# Design review: a minibinder against arabinose 5-phosphate isomerase KdsD

The target was bacterial arabinose 5-phosphate isomerase, KdsD, and the sequence used may represent just one domain of the enzyme.

Target sequence: MQRRIVPHIVSGPREVARIGPSAAVSEAARRMRERHVAALLVMEDGRLVGIVTERDIVYRVVAEERDARAVTVREIMTPDPVTARPDERAIDALDKMRAGHFRHLPVVGEDGRVIAVVSIRDLHEAVRESLEEELHEAESYIHGEPYGLAG

The site was mostly helical. It combined nonpolar target residues, including I91, L94, V127, L131 and L135, with charged ones such as R89, R98, R103, R121, R128 and E134.

Starting binder: SPFKSEEDRELFELLRLLLELMRKAHGRSAEFKRDAIKAFFIFASIVGQGDHSDATRAAVAEDREAMEAFARQ

The predicted pose of the binder on its target:
């Protein structure tokens, strides 16, 4: 349970798909397709101001029969998203996703820069690996002494 | 498949792993056991947000009952 987002999920800063809040939703959709991502970080003046997802586009534009060329990202984004710090435990980041019903979490460093976006799958894999290691260790040792010394 | 998504299947498998870990957790610290219990209920809650068959929900409920028994010890 002690696995942290950095370095277990993300070894360092990586390119993150982003967009401006004044961009048209049609541009956001094209960028999601081009970058093979389900979410974009909404950045304004170097700051994270929101997150926009394929789900937002489907529910807030397509389902409402709005023109994706005229609707802006700001109009449909989730503003001021919940974020995680790089030194945060994967299990605590998962709890944020559970509580907020979201599946993508921006990771923001102490300098305010976005390092990465992690998915719910990334986090559960890290927790699974930690648990498997702990199970293996529990099977390999008897408390108090290494195997073979206590007889 | 009883699961709506591959992620849900993987989460169910993780719940089973956590139960196995707890069954083998004798001699582990109280903090370790609390973290394992916390992880289980977080994942169970995430699974419960999905749409599943009655059989799947019953299996999760059985696993929850087993973990609740560990939490009472």
């Amino acid at each position: 349970m002690q696995r942290r987002i950095v370095p277990h999920i993300v070894s360092g800063p990586r390119e993150v798909a982003r967009i401006g809040p004044s961009a048209a939703v049609s541009e956001a959709a094209r960028r999601m397709r081009e970058r093979h991502v389900a979410a974009l970080l909404v950045m304004e003046d170097g700051r994270l101001v929101g997150i926009v997802t394929e789900r937002d586009i489907v529910y807030r534009v397509v389902a409402e029969e709005r023109d994706a060329r005229a609707v802006t990202v700001r109009e449909i984004m989730t503003p001021d998203p919940v974020t995680a710090r790089p030194d945060e435990r994967a299990i605590d980041a998962l709890d944020k996703m559970r509580a907020g019903h979201f599946r993508h979490l921006p990771v923001v460093g102490e300098d305010g820069r976005v390092i990465a976006v992690v998915s719910i799958r990334d986090l559960h894999e890290a927790v699974r690996e930690s648990l498997e290691e702990e199970l293996h260790e529990a099977e390999s040792y008897i408390h108090g002494e290494p195997y073979g010394l206590a007889g | 498949s009883p699961f709506k998504s591959e992620e849900d299947r993987e989460l169910f498998e993780l719940l089973r792993l956590l139960l196995e870990l707890m069954r083998k957790a004798h001699g582990r610290s109280a903090e370790f056991k609390r973290d394992a219990i916390k992880a289980f209920f977080i994942f169970a809650s995430i699974v419960g947000q999905g749409d599943h068959s009655d059989a799947t929900r019953a299996a999760v409920a059985e696993d929850r009952e087993a973990m609740e028994a560990f939490a009472r010890q």

This 73-residue minibinder met the site through its first two helices and the loop between them. Each swap was made on the best design so far, called the baseline. All structures and effects were computed, not measured, with each outcome drawn from a comparison of predicted interfaces.

## Trial 1: R28→P

In the binder's loop, R28 formed a salt bridge with target E134 and a hydrogen bond to its backbone. Proline was predicted to be tolerated, with no clear gain, so the baseline stayed. P28 had no lasting contact with the target, but the binder shifted and its F32 reached target L131. That adjustment may have offset the lost bridge.

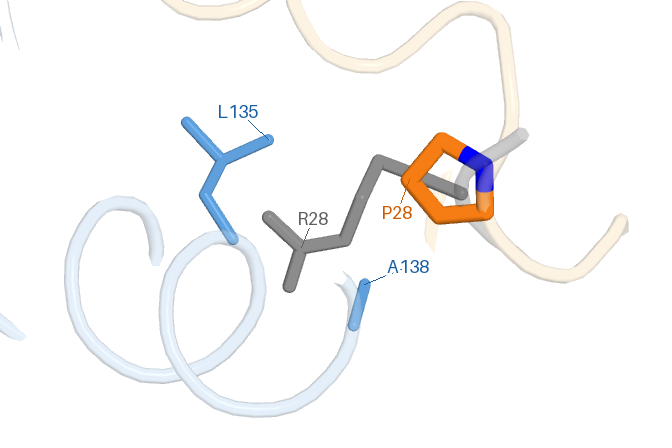
R28→P near target L135 and A138, with the old binder overlaid on the new pose, the old side chain gray, the new one orange and target residues blue. Throughout, dashed lines are the polar contacts of just the one model drawn; the discussion ignores those that don't recur across predictions.

## Trial 2: I46→L

I46, on the binder's second helix, rested against target R98 and I120. With leucine there, predicted affinity was higher, and this design became the baseline. L46 kept R98 and exchanged I120 for L94. Leucine branches farther from the backbone than isoleucine, which may have suited both this surface and the binder's own helix.

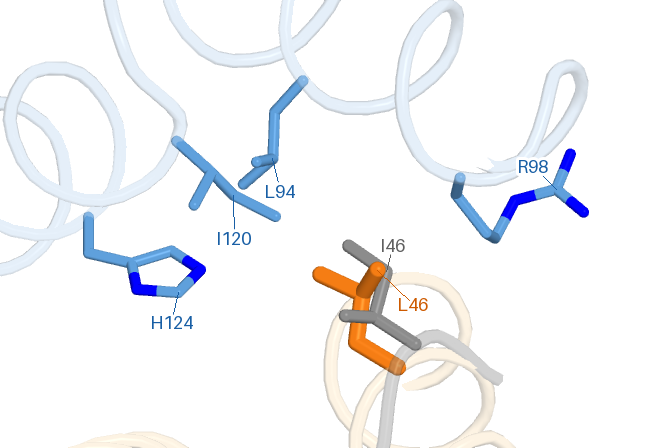
I46→L with target L94, R98, I120 and H124.

## Trial 3: E7→N

On the binder's first helix, E7 paired with the positive charge of target R103 and lay against H124. Asparagine was predicted to be damaging and was not kept. N7 only grazed H124 and formed no salt bridge. Being shorter and neutral, it probably lacked both the reach and the charge to engage R103.

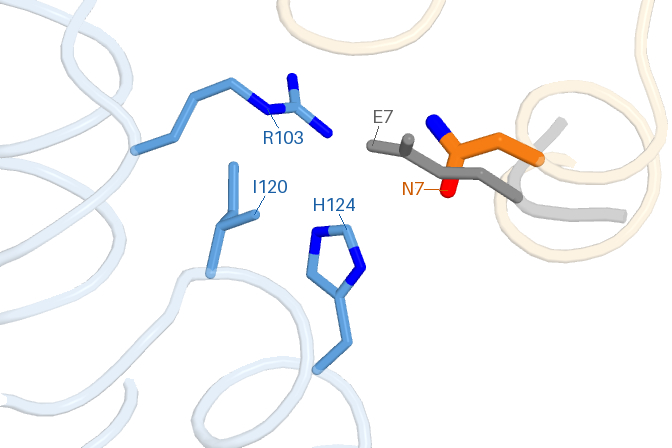
E7→N with target R103, I120 and H124.

## Trial 4: R28→M

Binder R28, still bridged to target E134, was replaced with methionine. The variant was expected to be a weaker binder, so arginine remained. M28 found no steady partner, and contacts from binder E7 to target H124 and from binder D35 to target M1 disappeared. The missing bridge was an incomplete explanation, since proline had lost it too. Flexible methionine perhaps failed to provide the compensating loop geometry that proline did.

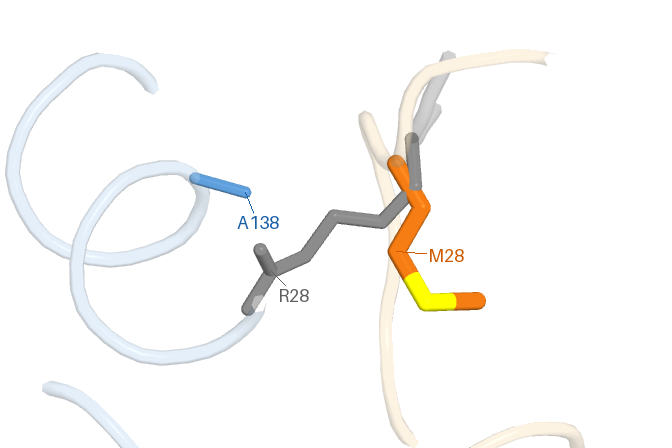
R28→M near target A138, with the old binder overlaid on the new pose.

## Trial 5: I42→S

I42, on the binder's second helix, nestled among target I91, L94, D95 and R98. Predicted affinity was lower with serine, and the baseline held. The variant could not be placed reliably on the target, leaving its contacts uncertain. A small polar group was presumably a poor substitute for a hydrocarbon side chain covering I91 and L94.

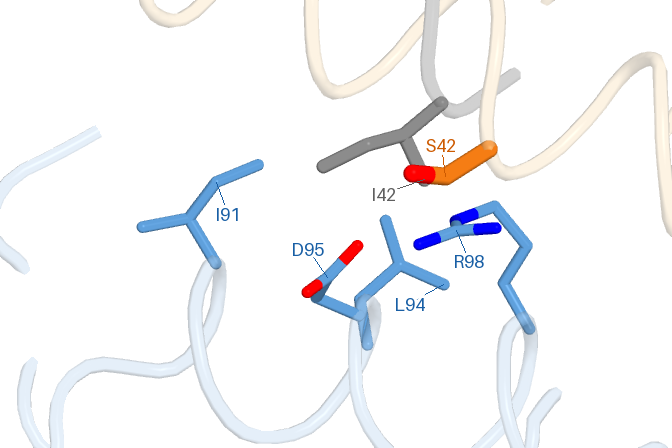
I42→S with target I91, L94, D95 and R98.

## Trial 6: A39→V

One turn earlier on that helix, binder A39 touched target I91. The swap to valine was predicted to be damaging and was dropped. V39 still met I91, but binder I42 no longer did, and binder K38 lost its salt bridge to target D92. Although contacts appeared elsewhere, the added bulk may have disturbed the fit of these neighbors.

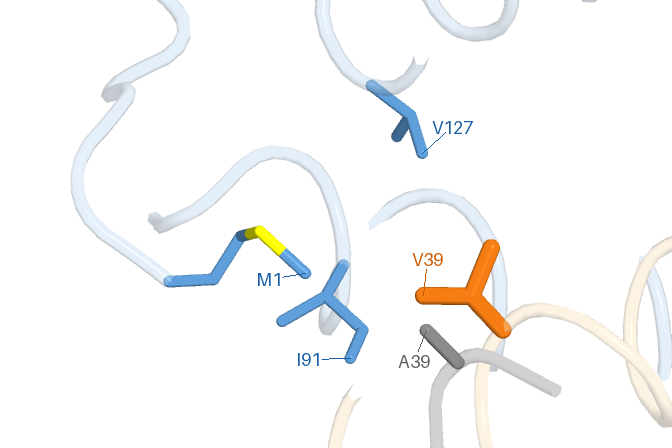
A39→V with target M1, I91 and V127.

## Trial 7: I42→D

Aspartate replaced binder I42, the residue lying against target I91, L94, D95 and R98. This design was expected to be a much weaker binder and was set aside. No dependable binding pose emerged. In the original arrangement, the carboxylate would have sat against nonpolar side chains and near acidic D95, probably adding charge repulsion to the cost of shedding water.

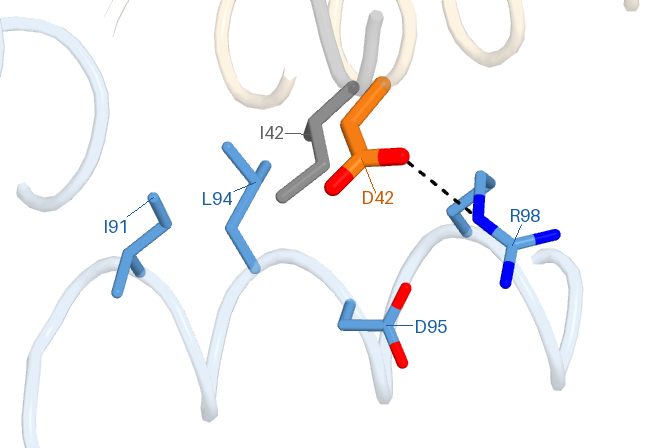
I42→D with target I91, L94, D95 and R98.

## Trial 8: D35→N

D35, on the binder's second helix, made a salt bridge with target R89 and leaned against M1. Asparagine gave lower predicted affinity, leaving the baseline unchanged. N35 merely brushed target M1 and Q2, and the bridge was gone. Because aspartate and asparagine are close in size and shape, the missing charge was the likeliest cause.

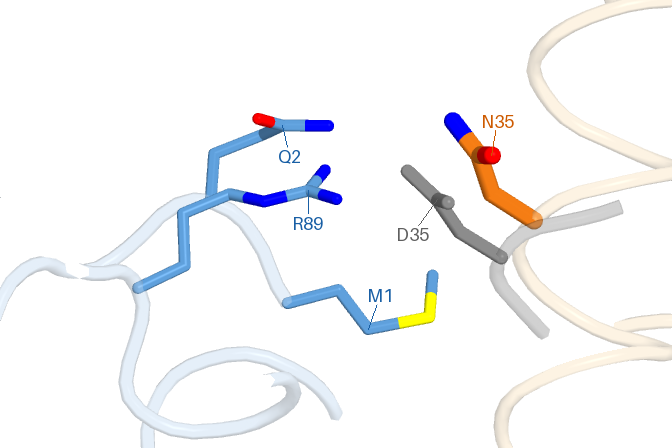
D35→N with target M1, Q2 and R89.

## Trial 9: L14→E

L14, on the binder's first helix, lay across target H124 and R128. Glutamate was predicted to be damaging, so leucine stayed. E14 touched both residues and even formed a salt bridge with R128. However, the pose moved, and binder L21 and K24 lost their close fit against target E134 and E139, respectively. The new charge pair apparently did not make up for the nonpolar seating that leucine provided.

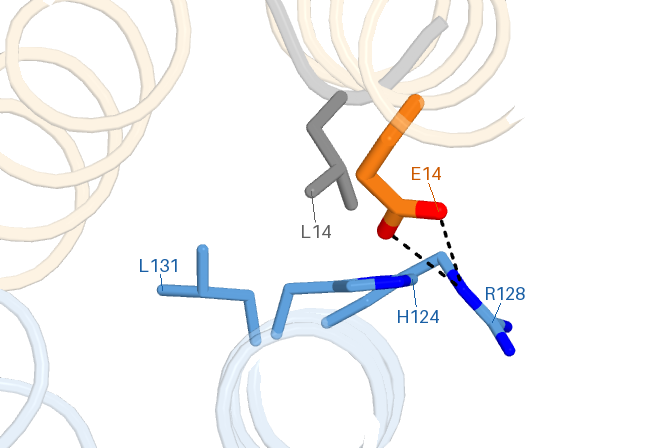
L14→E with target H124, R128 and L131.

## Trial 10: E10→P

Binder E10, also on the first helix, held a salt bridge with target R121. The proline variant was expected to be a weaker binder and was not carried forward. P10 contacted target H124, but its position no longer bridged to R121, and binder E7 lost its bridge to target R103. Proline cannot donate a backbone hydrogen bond, so distortion of the helix may have compounded the loss of charge.

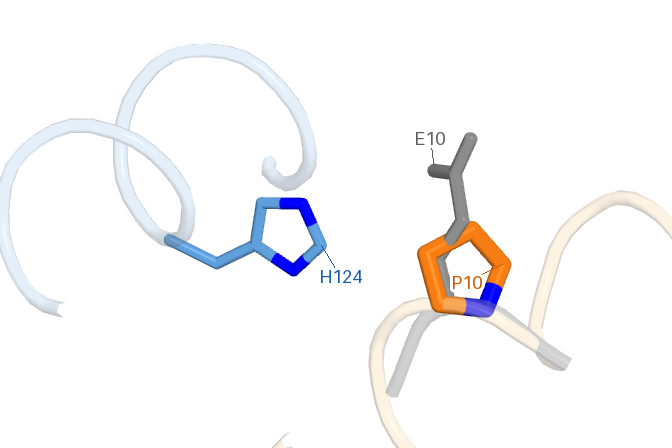
E10→P near target H124, with the old binder overlaid on the new pose.

## Trial 11: I42→L

Binder I42, in contact with target I91, L94, D95 and R98, was exchanged for its isomer leucine. Predicted affinity was lower, and isoleucine was retained. L42 reached D95 and R98 but missed the nonpolar pair, I91 and L94. This suggested that the position depended on side-chain shape as well as hydrophobicity.

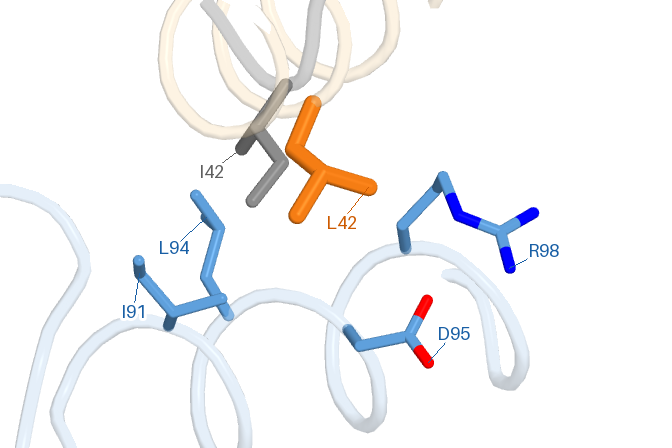
I42→L with target I91, L94, D95 and R98.

## Trial 12: L14→K

Lysine took the place of binder L14, which had rested on target H124 and R128. The swap was predicted to be damaging, and the baseline stood. K14 formed a salt bridge with target E132 but came close to the like charge of R128. As with glutamate, the pose shifted and the same contacts of binder L21 and K24 were lost. With both charges faring poorly, the simplest reading was a preference for a nonpolar residue.

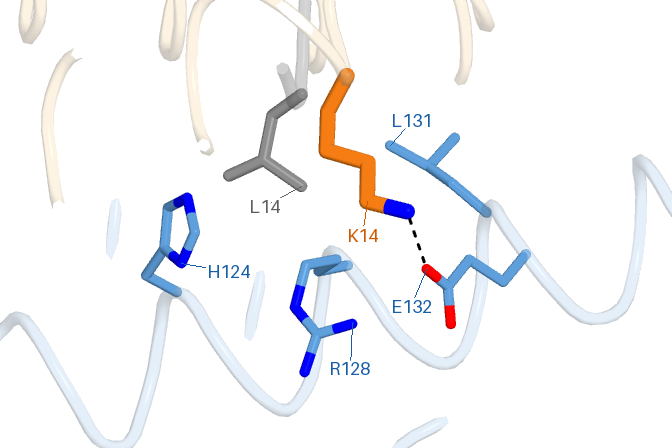
L14→K with target H124, R128, L131 and E132.

## Trial 13: L19→A

L19, on the binder's first helix, had no consistent contact with the target. Shortening it to alanine was predicted to be advantageous, and the swap joined L46 in the baseline. A19 had no steady partner either. Elsewhere, binder D35 gained a hydrogen bond to target Q2 and binder A39 met target M1, while binder Q49 let go of target H101. These contacts did not clearly explain the gain, which may have come indirectly from how the helices settled.

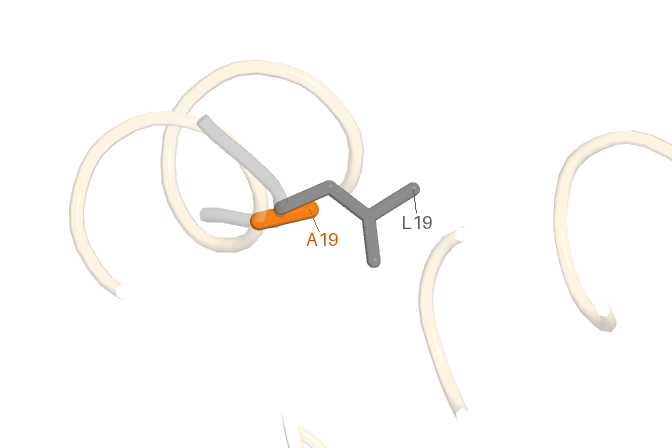
L19→A, with no target residue near enough to be drawn.

## Trial 14: I42→G

Glycine removed the side chain with which binder I42 touched target I91, L94, D95 and R98. The result was expected to be a weaker binder and was discarded. G42 made only glancing contact with L94 and R98. It probably left the nonpolar patch poorly covered and may also have loosened the helix.

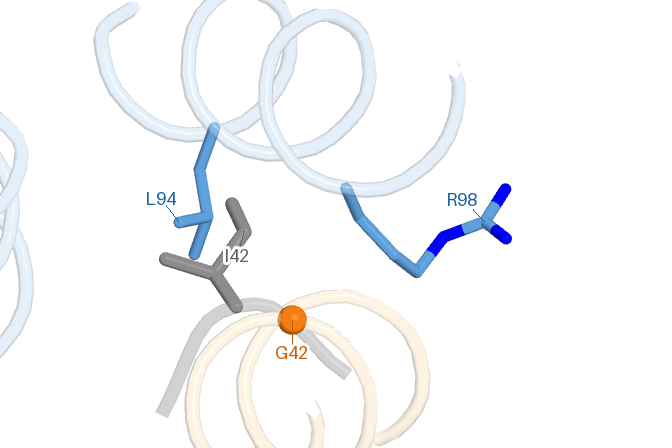
I42→G near target L94 and R98, with the old binder overlaid on the new pose.

## Trial 15: A36→M

A36, on the binder's second helix, made no sustained contact with the target. With methionine, predicted affinity was much higher, and the variant became the baseline. M36 settled against target M1. On the first helix, binder E6 and E7 gained contact with target R121, and E7 also with H124. A larger nonpolar side chain may have filled spare room and improved the seating of the whole binder.

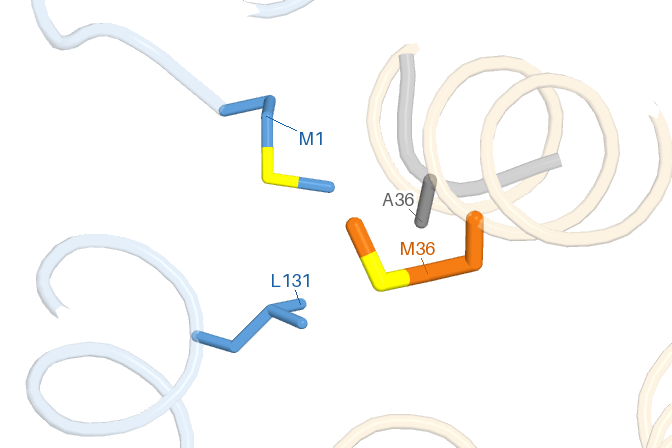
A36→M with target M1 and L131.

## Trial 16: M36→V

The new binder M36, lying against target M1, was changed to valine. This was predicted to be tolerated, with about the same affinity, and methionine stayed in the baseline. V36 scarcely reached M1, so close contact with that residue was unlikely to explain the whole of the previous gain. Having more nonpolar bulk than alanine fitted both results better.

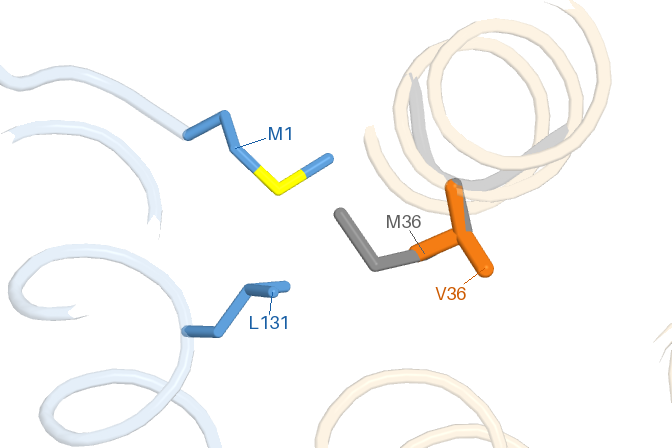
M36→V with target M1 and L131.

## Trial 17: E20→I

E20, on the binder's first helix, touched target L135 and sat near the like charge of E139. Isoleucine left predicted affinity essentially unchanged, and the baseline was kept. I20 preserved the L135 contact without the negative charge, and binder Q49 gained contact with target R98. Any repulsion from E139 was perhaps too weak for its removal to matter.

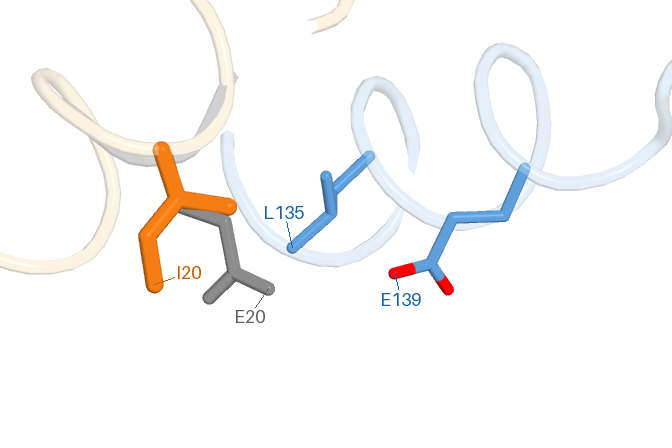
E20→I with target L135 and E139.

## The best design

The best design carried I46→L, L19→A and A36→M, and it was expected to be a much stronger binder than the start. Its interface was modelled with confidence.

Final sequence: SPFKSEEDRELFELLRLLAELMRKAHGRSAEFKRDMIKAFFIFASLVGQGDHSDATRAAVAEDREAMEAFARQ

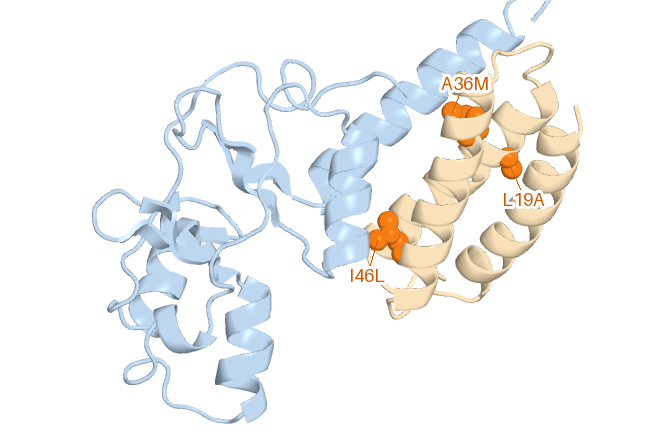
The final complex, with the target pale blue, the binder pale orange and the side chains that differ from the start as orange spheres.

## What this target wants from a binder

On the binder's second helix, the predictions favored closely fitted nonpolar side chains: isoleucine at 42 against target I91 and L94, and leucine at 46 against target L94 and R98. Alanine did better than valine at 39, whereas 36 favored something larger, with methionine and valine about equal. On the first helix, they favored leucine at 14 and, for less clear reasons, alanine at 19.

Around those contacts, the predictions favored acidic binder residues facing target arginines: E7 with R103, D35 with R89, and E10 with R121, although the last was tested only against proline. Binder position 20 accepted glutamate or isoleucine, and 28 accepted arginine or proline but not methionine.

The changes to avoid, judging by predicted affinity, were neutralizing binder E7 or D35, putting proline at 10, placing either charge at 14 even when it made a salt bridge, and shrinking or reshaping I42, above all by replacing it with aspartate.